How does a small helical protein hold on to a surface made largely of leucine, methionine and tryptophan? Such side chains offer plenty of grease but few directional bonds to fix a partner in place. That is the problem posed by this site on an SCP2 domain-containing protein from Pseudomonadota, approached here with a 66-residue minibinder. All the structures and binding effects below come from prediction, not measurement.

The target: MKASLLTRSVFLSLTLLPLAHADDISSSIEEGLTAYNNHDLKAAKQALDYASQLIAQQSATALSGLMPEPLAEWTAEEASTEGTSAMGLLGGGIQVSRTYTNSAGNTVEMQITADSPLLAQWMPMLANPAMAATMGKVTKIGKTLVLQGNDEQLTMIVANRFMVTVNGSATMDEKMTYAKALDQGKLEAL

The starting binder: SIEKALKKFGGFFEQQAEFLLKKVRDGDDGPFVKKLLRPFLDFMRERAKENPEMREFYDEFLKAIQ

Each round mutates the incumbent, the best design so far, and is judged against it. Mutations are always in the binder, and residues numbered above 66 belong to the target.

Round one is Lys8Arg/Phe13Trp/Phe32Leu. In the binder, Lys8 grazes the target's Ala86 and Leu89, Phe13 rests on Leu90 and Leu118, and Phe32 lies against Met125, Met131 and Met135. Given these mutations, the model expects greatly diminished binding. No reliable pose emerges. Tryptophan may be too bulky between the leucines, but any of the three changes could be responsible.

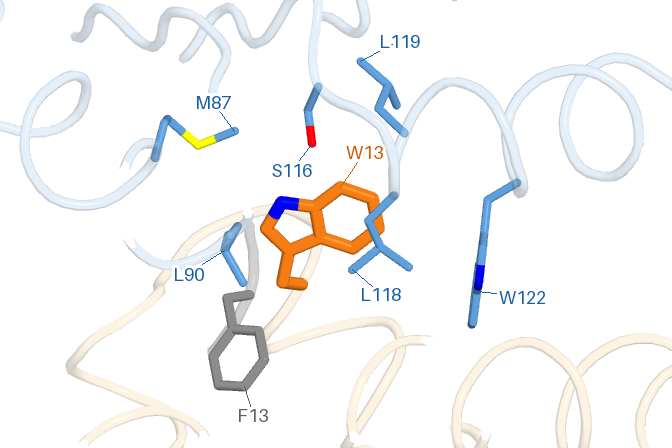
Phe13Trp near target Met87, Leu90, Leu118 and Trp122, with the old side chain gray, the new one orange and target residues blue. Dashes in these pictures mark polar contacts in a single prediction; only those that persist from model to model count as bonds in the text.

Round two tries Phe19Tyr/Pro31Lys/Leu36Phe. Phe19 touches the target's Trp122 and Met135, Pro31 touches Met131, and Leu36 meets Trp122 and Met125. The predicted complex is far less tight than the incumbent's, and its geometry is uncertain. Adding a hydroxyl, a charge and a larger ring together may ask too much of this oily patch.

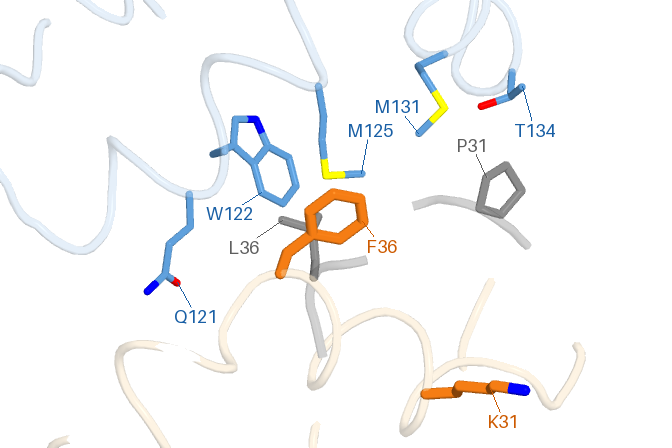
Leu36Phe and Pro31Lys, laid onto the earlier design's pose, beside target Trp122, Met125 and Met131.

Round three brings Phe9Leu/Phe32Leu/Phe43Tyr. Phe9 leans on target Leu90, Phe32 on the methionine cluster, and Phe43 on Leu90, Pro117 and Leu118. The variant's predicted affinity sinks below the incumbent's. Without a dependable pose, contacts cannot explain the drop or assign it to one mutation.

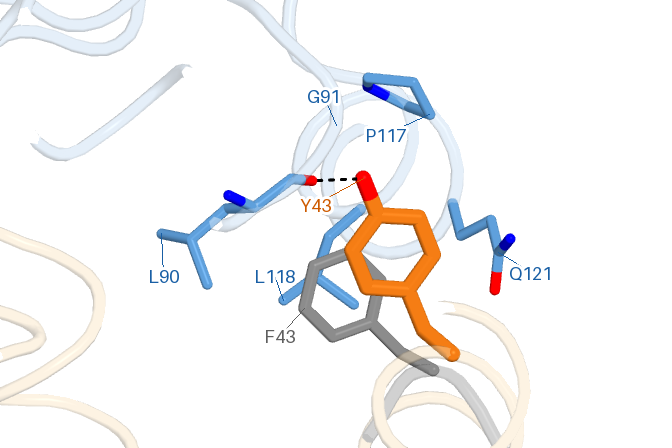
Phe43Tyr near target Leu90, Gly91, Pro117 and Leu118.

Round four makes one change, Phe13Tyr, to the ring that sits on target Leu90 and Leu118. The binder is expected to bind less tightly, and the model cannot place it with confidence. Since only a hydroxyl has been added, a plausible reading is that this nonpolar spot has no room or partner for it.

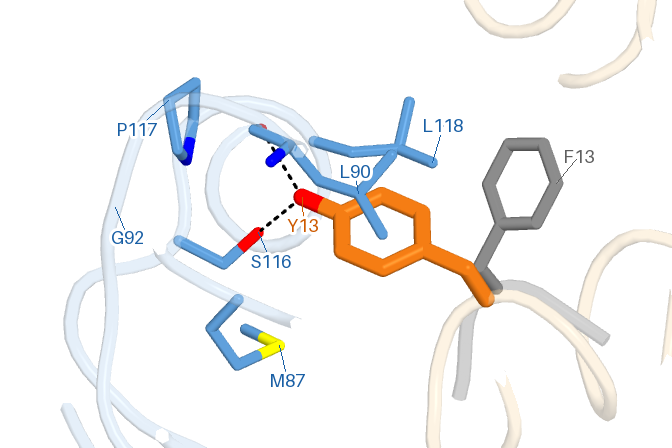
Phe13Tyr among target Met87, Leu90, Ser116 and Leu118.

Round five combines Phe9Leu/Pro39Ile/Phe43Tyr. Phe9 and Phe43 both touch target Leu90, the latter also Pro117 and Leu118, while Pro39 touches Gln121. Predicted affinity comes out far ahead, and this variant becomes the incumbent.

Leu9 keeps Leu90, Ile39 reaches Trp122 as well as Gln121, and Tyr43 retains the old ring's packing while hydrogen bonding to the Leu90 backbone. Elsewhere, binder Phe12 and Phe13 gain Met87 and Gln15 bonds to Gln111, though Phe12 loses Leu118 and both it and Phe19 lose Trp122. Round three shared two of these mutations, so having Pro39Ile in place of Phe32Leu makes the difference. Removing proline may steady the binder's third helix by restoring a backbone NH.

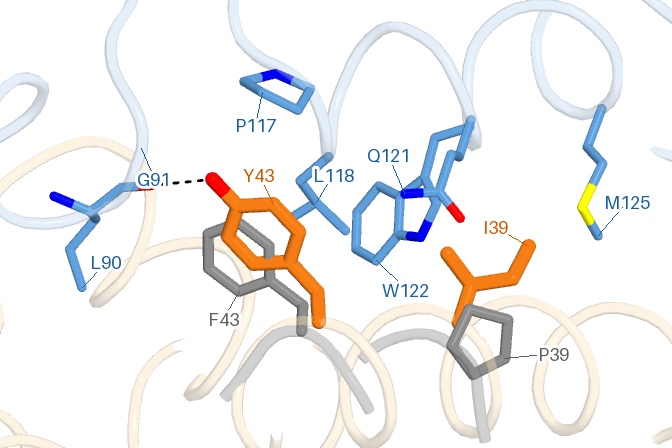
Phe43Tyr and Pro39Ile beside target Leu90, Pro117, Leu118, Gln121 and Trp122.

Round six tests Leu6Ile, at a first-helix position with no lasting target contact. The model expects improved binding, so Ile6 is carried forward. It makes no steady contact either, but binder Phe12 regains Leu118 while Leu9 slips off Leu90. The effect is presumably indirect, perhaps a shift in how the binder's helices nest.

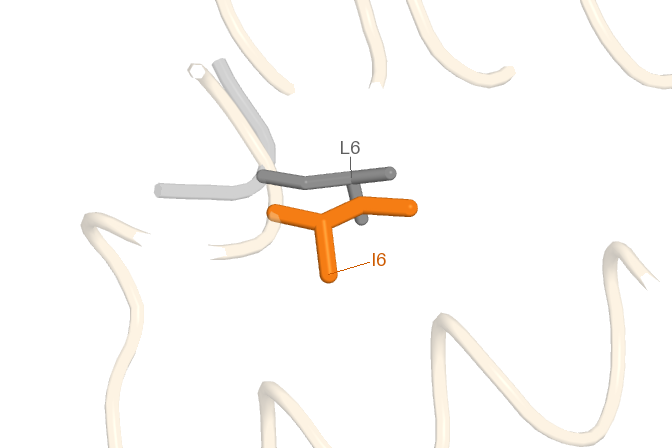
Leu6Ile, with no target residue close enough to be drawn.

Round seven is Gln16Asn, shortening a side chain that lies against target Trp122. The complex is predicted to be much less tight. Asn16 still touches the tryptophan, so the contacts do not explain the loss. Glutamine may hold its amide at a more suitable reach, and it also favors helices more than asparagine does.

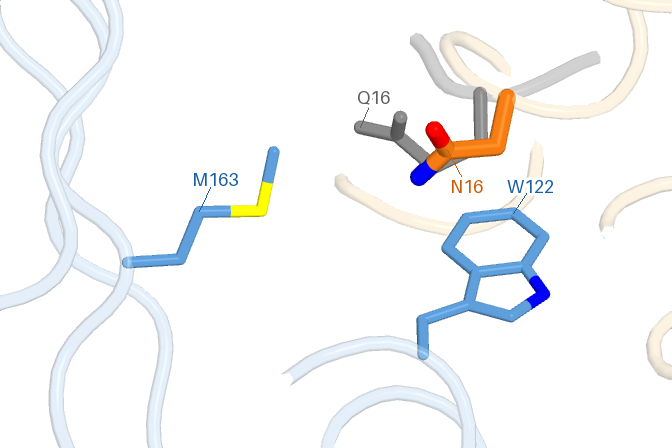
Gln16Asn near target Trp122 and Met163.

Round eight tries Leu9Trp/Gln16Met/Arg47Met. Leu9 only brushes target Ala86 and Leu90, Gln16 lies on Trp122, and Arg47 on Leu90. Predicted affinity falls far below the incumbent's. All three replacements find partners: Trp9 meets Leu90, Met16 meets Trp122, and Met47 meets Leu90 and Gly91. Yet binder Phe13 loses Met87, Phe32 loses Met135, and Met54 loses Leu90. The extra hydrophobic surface seems to come at the expense of fit elsewhere.

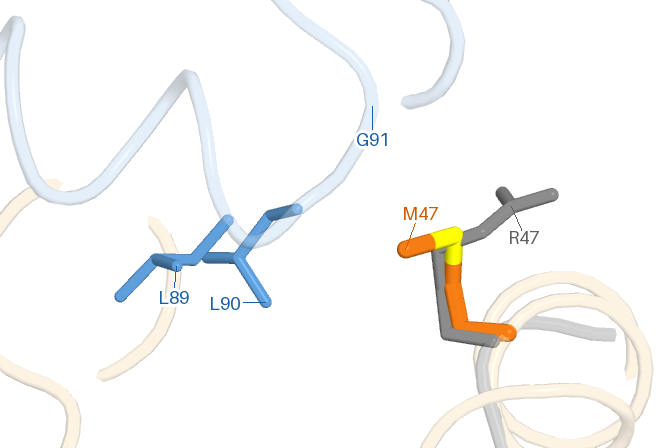
Arg47Met beside target Leu89, Leu90 and Gly91.

Round nine introduces Lys35Met/Leu36Gln/Met44Ile. Lys35 touches target Met125, Leu36 sits against Trp122 and Met125 with a backbone hydrogen bond to Trp122, and Met44 touches Leu90. The binder is expected to bind far less tightly, and no trustworthy pose results. A polar amide in Leu36's greasy seat is a reasonable suspect, though it is not tested alone.

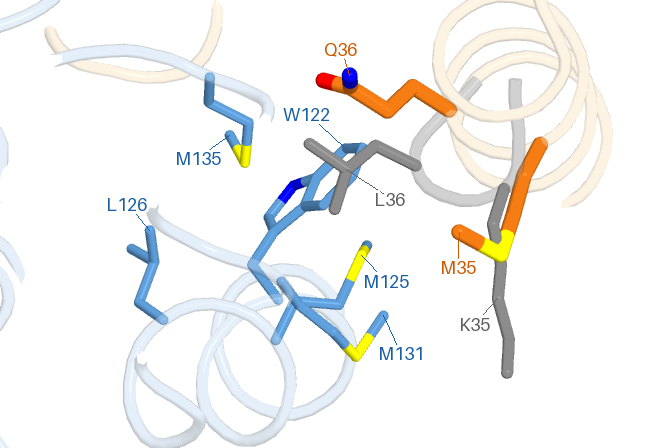
Leu36Gln and Lys35Met near target Trp122, Met125 and Leu126.

Round ten pairs Phe13Pro/Tyr43Phe. Phe13 contacts target Met87, Leu90 and Leu118, while Tyr43 supplies the hydrogen bond to Leu90's backbone. Computed affinity comes out far behind. Phe43 keeps the packing but cannot make that bond, and Pro13 loses Met87. Binder Phe12 gains Trp122, but the backbone bonds from Phe12 to Gln95 and Leu36 to Trp122 vanish, as does Ile39's contact with Trp122. Proline may distort the second helix, so the missing hydroxyl cannot take all the blame.

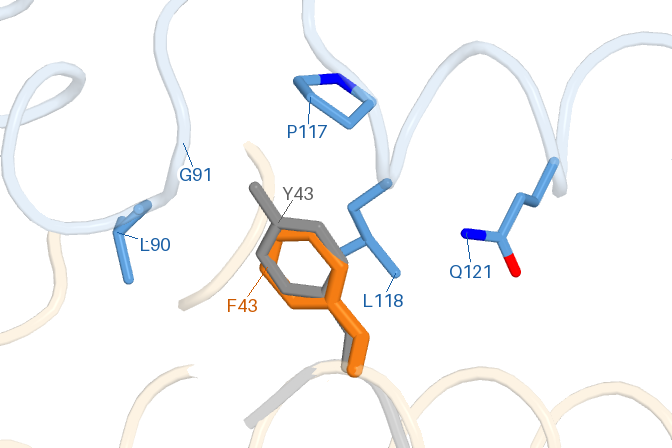
Tyr43Phe near target Leu90, Gly91, Pro117 and Leu118.

Round eleven is Phe32Leu/Met54Val. Phe32 sits among the target's three methionines, and Met54, in the binder's fourth helix, touches Leu90. The model expects improved binding, and both mutations join the incumbent. The smaller side chains keep the same partners. Binder Lys23 gains a salt bridge to Asp151, Pro31 reaches Thr134 and Lys35 reaches Met131, while the Gln15 bond to Gln111 and the Leu36 contact with Met125 lapse.

Trimming may let the binder settle differently, though neither mutation earns sole credit. Phe32Leu also appeared in the losing variants of rounds one and three, so its value may depend on its company.

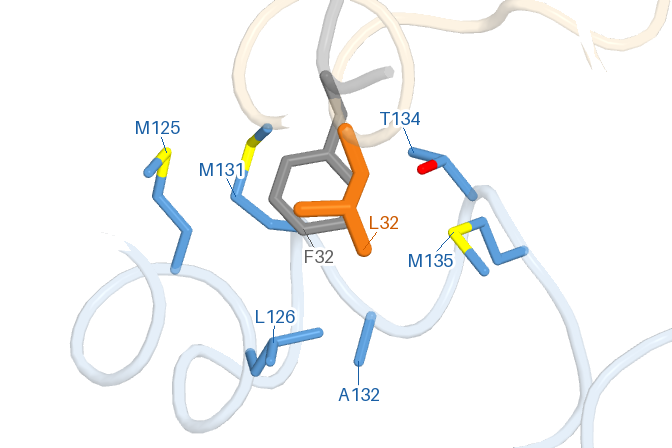
Phe32Leu among target Met125, Met131 and Met135.

Round twelve tries Leu32Gln/Lys35Val. Leu32 contacts target Met125, Met131 and Met135, and Lys35 lies along the first two. The predicted complex is much less tight, with no well-defined pose. Glutamine probably suits the methionines poorly, and valine lacks the long carbon chain that lysine lays across them.

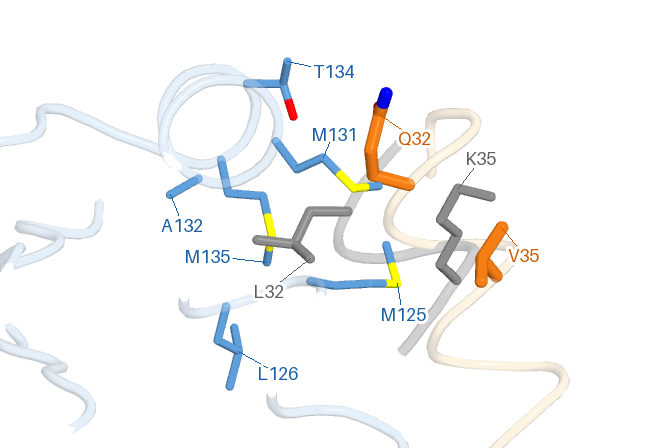
Leu32Gln and Lys35Val near target Met125, Met131 and Met135.

Round thirteen makes the single change Phe40Val, where the ring spans target Leu118 and Trp122. Predicted affinity sinks far below the incumbent's. Val40 reaches only Trp122. Binder Leu9 and Arg47 gain contacts along the Leu89 to Gly91 loop, but Phe12 loses Met87, and both Phe12 and Gln15 lose their hydrogen bonds to Gln95. Valine likely leaves a gap that the binder shifts to accommodate.

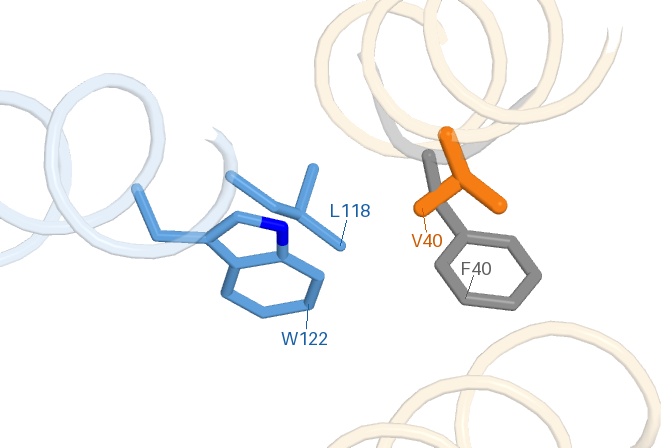
Phe40Val beside target Leu118 and Trp122.

Round fourteen tests Tyr43Arg. The tyrosine lies against target Leu90, Pro117 and Leu118 and bonds to the Leu90 backbone. The binder is expected to bind far less tightly, and its placement becomes uncertain. Arginine can donate hydrogen bonds too, but a flexible, charged chain is probably a poor substitute for a ring among these nonpolar neighbors.

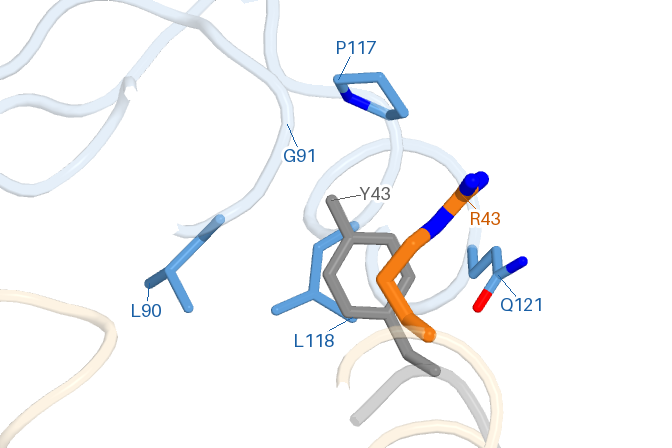
Tyr43Arg near target Leu90, Pro117, Leu118 and Gln121.

Round fifteen is Phe12His/Phe13Leu. Phe12 touches target Met87, Thr113, Leu118 and Met163 and makes a backbone hydrogen bond to Gln95, while Phe13 touches Met87, Leu90 and Leu118. Predicted affinity comes out far behind. His12 hydrogen bonds to Thr113 and Thr165 and picks up Gln111 and Leu119, but gives up Leu118 and the Gln95 bond. Neither new residue reaches Met87, and despite some gains elsewhere, the Lys23 salt bridge disappears. The new polar bonds apparently do not repay the lost aromatic packing.

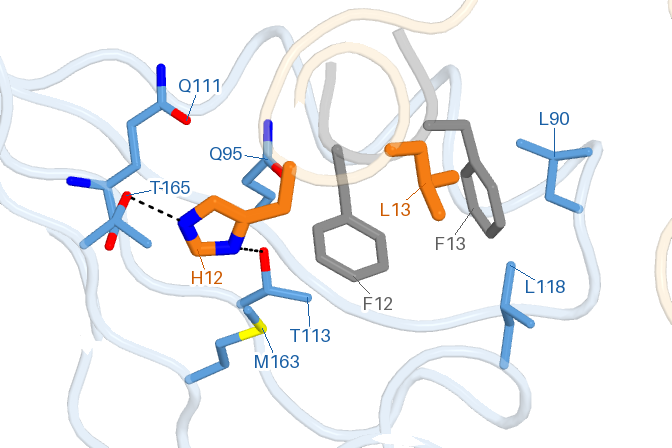
Phe12His and Phe13Leu near target Leu90, Gln95, Thr113, Leu118, Met163 and Thr165.

Round sixteen tries Leu20Met/Leu36Ile. Both leucines touch target Trp122, and Leu36 also reaches Leu126. The model expects diminished binding. Both replacements keep Trp122, and binder Phe12 gains it, but Ile36 misses Leu126 and the Lys23 salt bridge is lost. Side-chain shape may matter here even when greasiness is preserved.

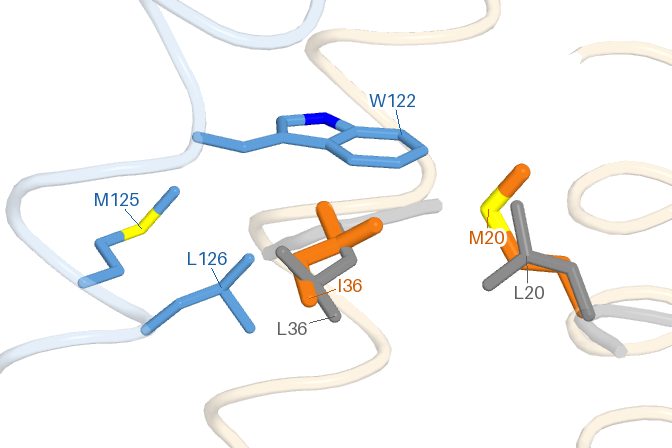
Leu36Ile and Leu20Met beside target Trp122, Met125 and Leu126.

The best design is therefore the one from round eleven, carrying Leu6Ile/Phe9Leu/Phe32Leu/Pro39Ile/Phe43Tyr/Met54Val. It is predicted to bind far better than the start, with a confidently modelled interface.

Its sequence: SIEKAIKKLGGFFEQQAEFLLKKVRDGDDGPLVKKLLRIFLDYMRERAKENPEVREFYDEFLKAIQ

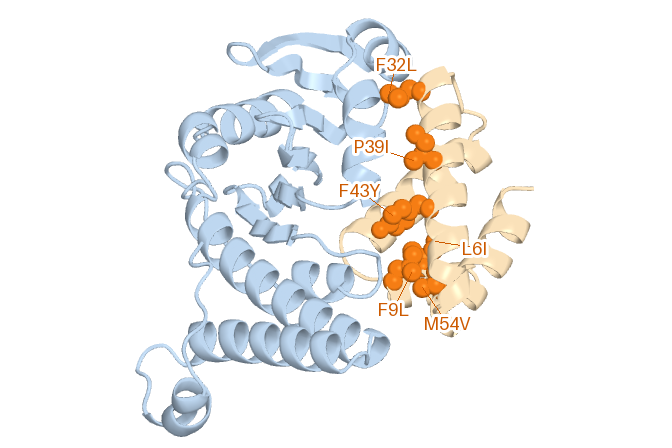
The whole final complex, with the target pale blue, the binder pale orange and side chains that differ from the start as orange spheres.

What does this target want? The predictions favor a nonpolar face on the binder's second and third helices, centered on aromatic rings. Phe12 and Phe13 cover target Met87 and Leu118, Phe40 bridges Leu118 and Trp122, and Tyr43 combines packing with a hydrogen bond to the Leu90 backbone. Around Trp122, they favor Gln16 and the aliphatic Leu20, Leu36 and Ile39. Leu32 and the long chain of Lys35 suit the target's methionines, while Met44, Arg47 and Val54 gather around Leu90. Polar links from Gln15 to Gln95 and Lys23 to Asp151 complete the interface, and even Ile6, away from it, matters.

Single mutations argue against a hydroxyl at binder position 13, asparagine at 16, a small side chain at 40 and arginine at 43. Combined mutations suggest, less firmly, avoiding proline at 13 and 39 and polar residues at 12, 32 and 36. Throughout, the predictions favor side chains that fit their particular spot over added grease or extra hydrogen bonds alone.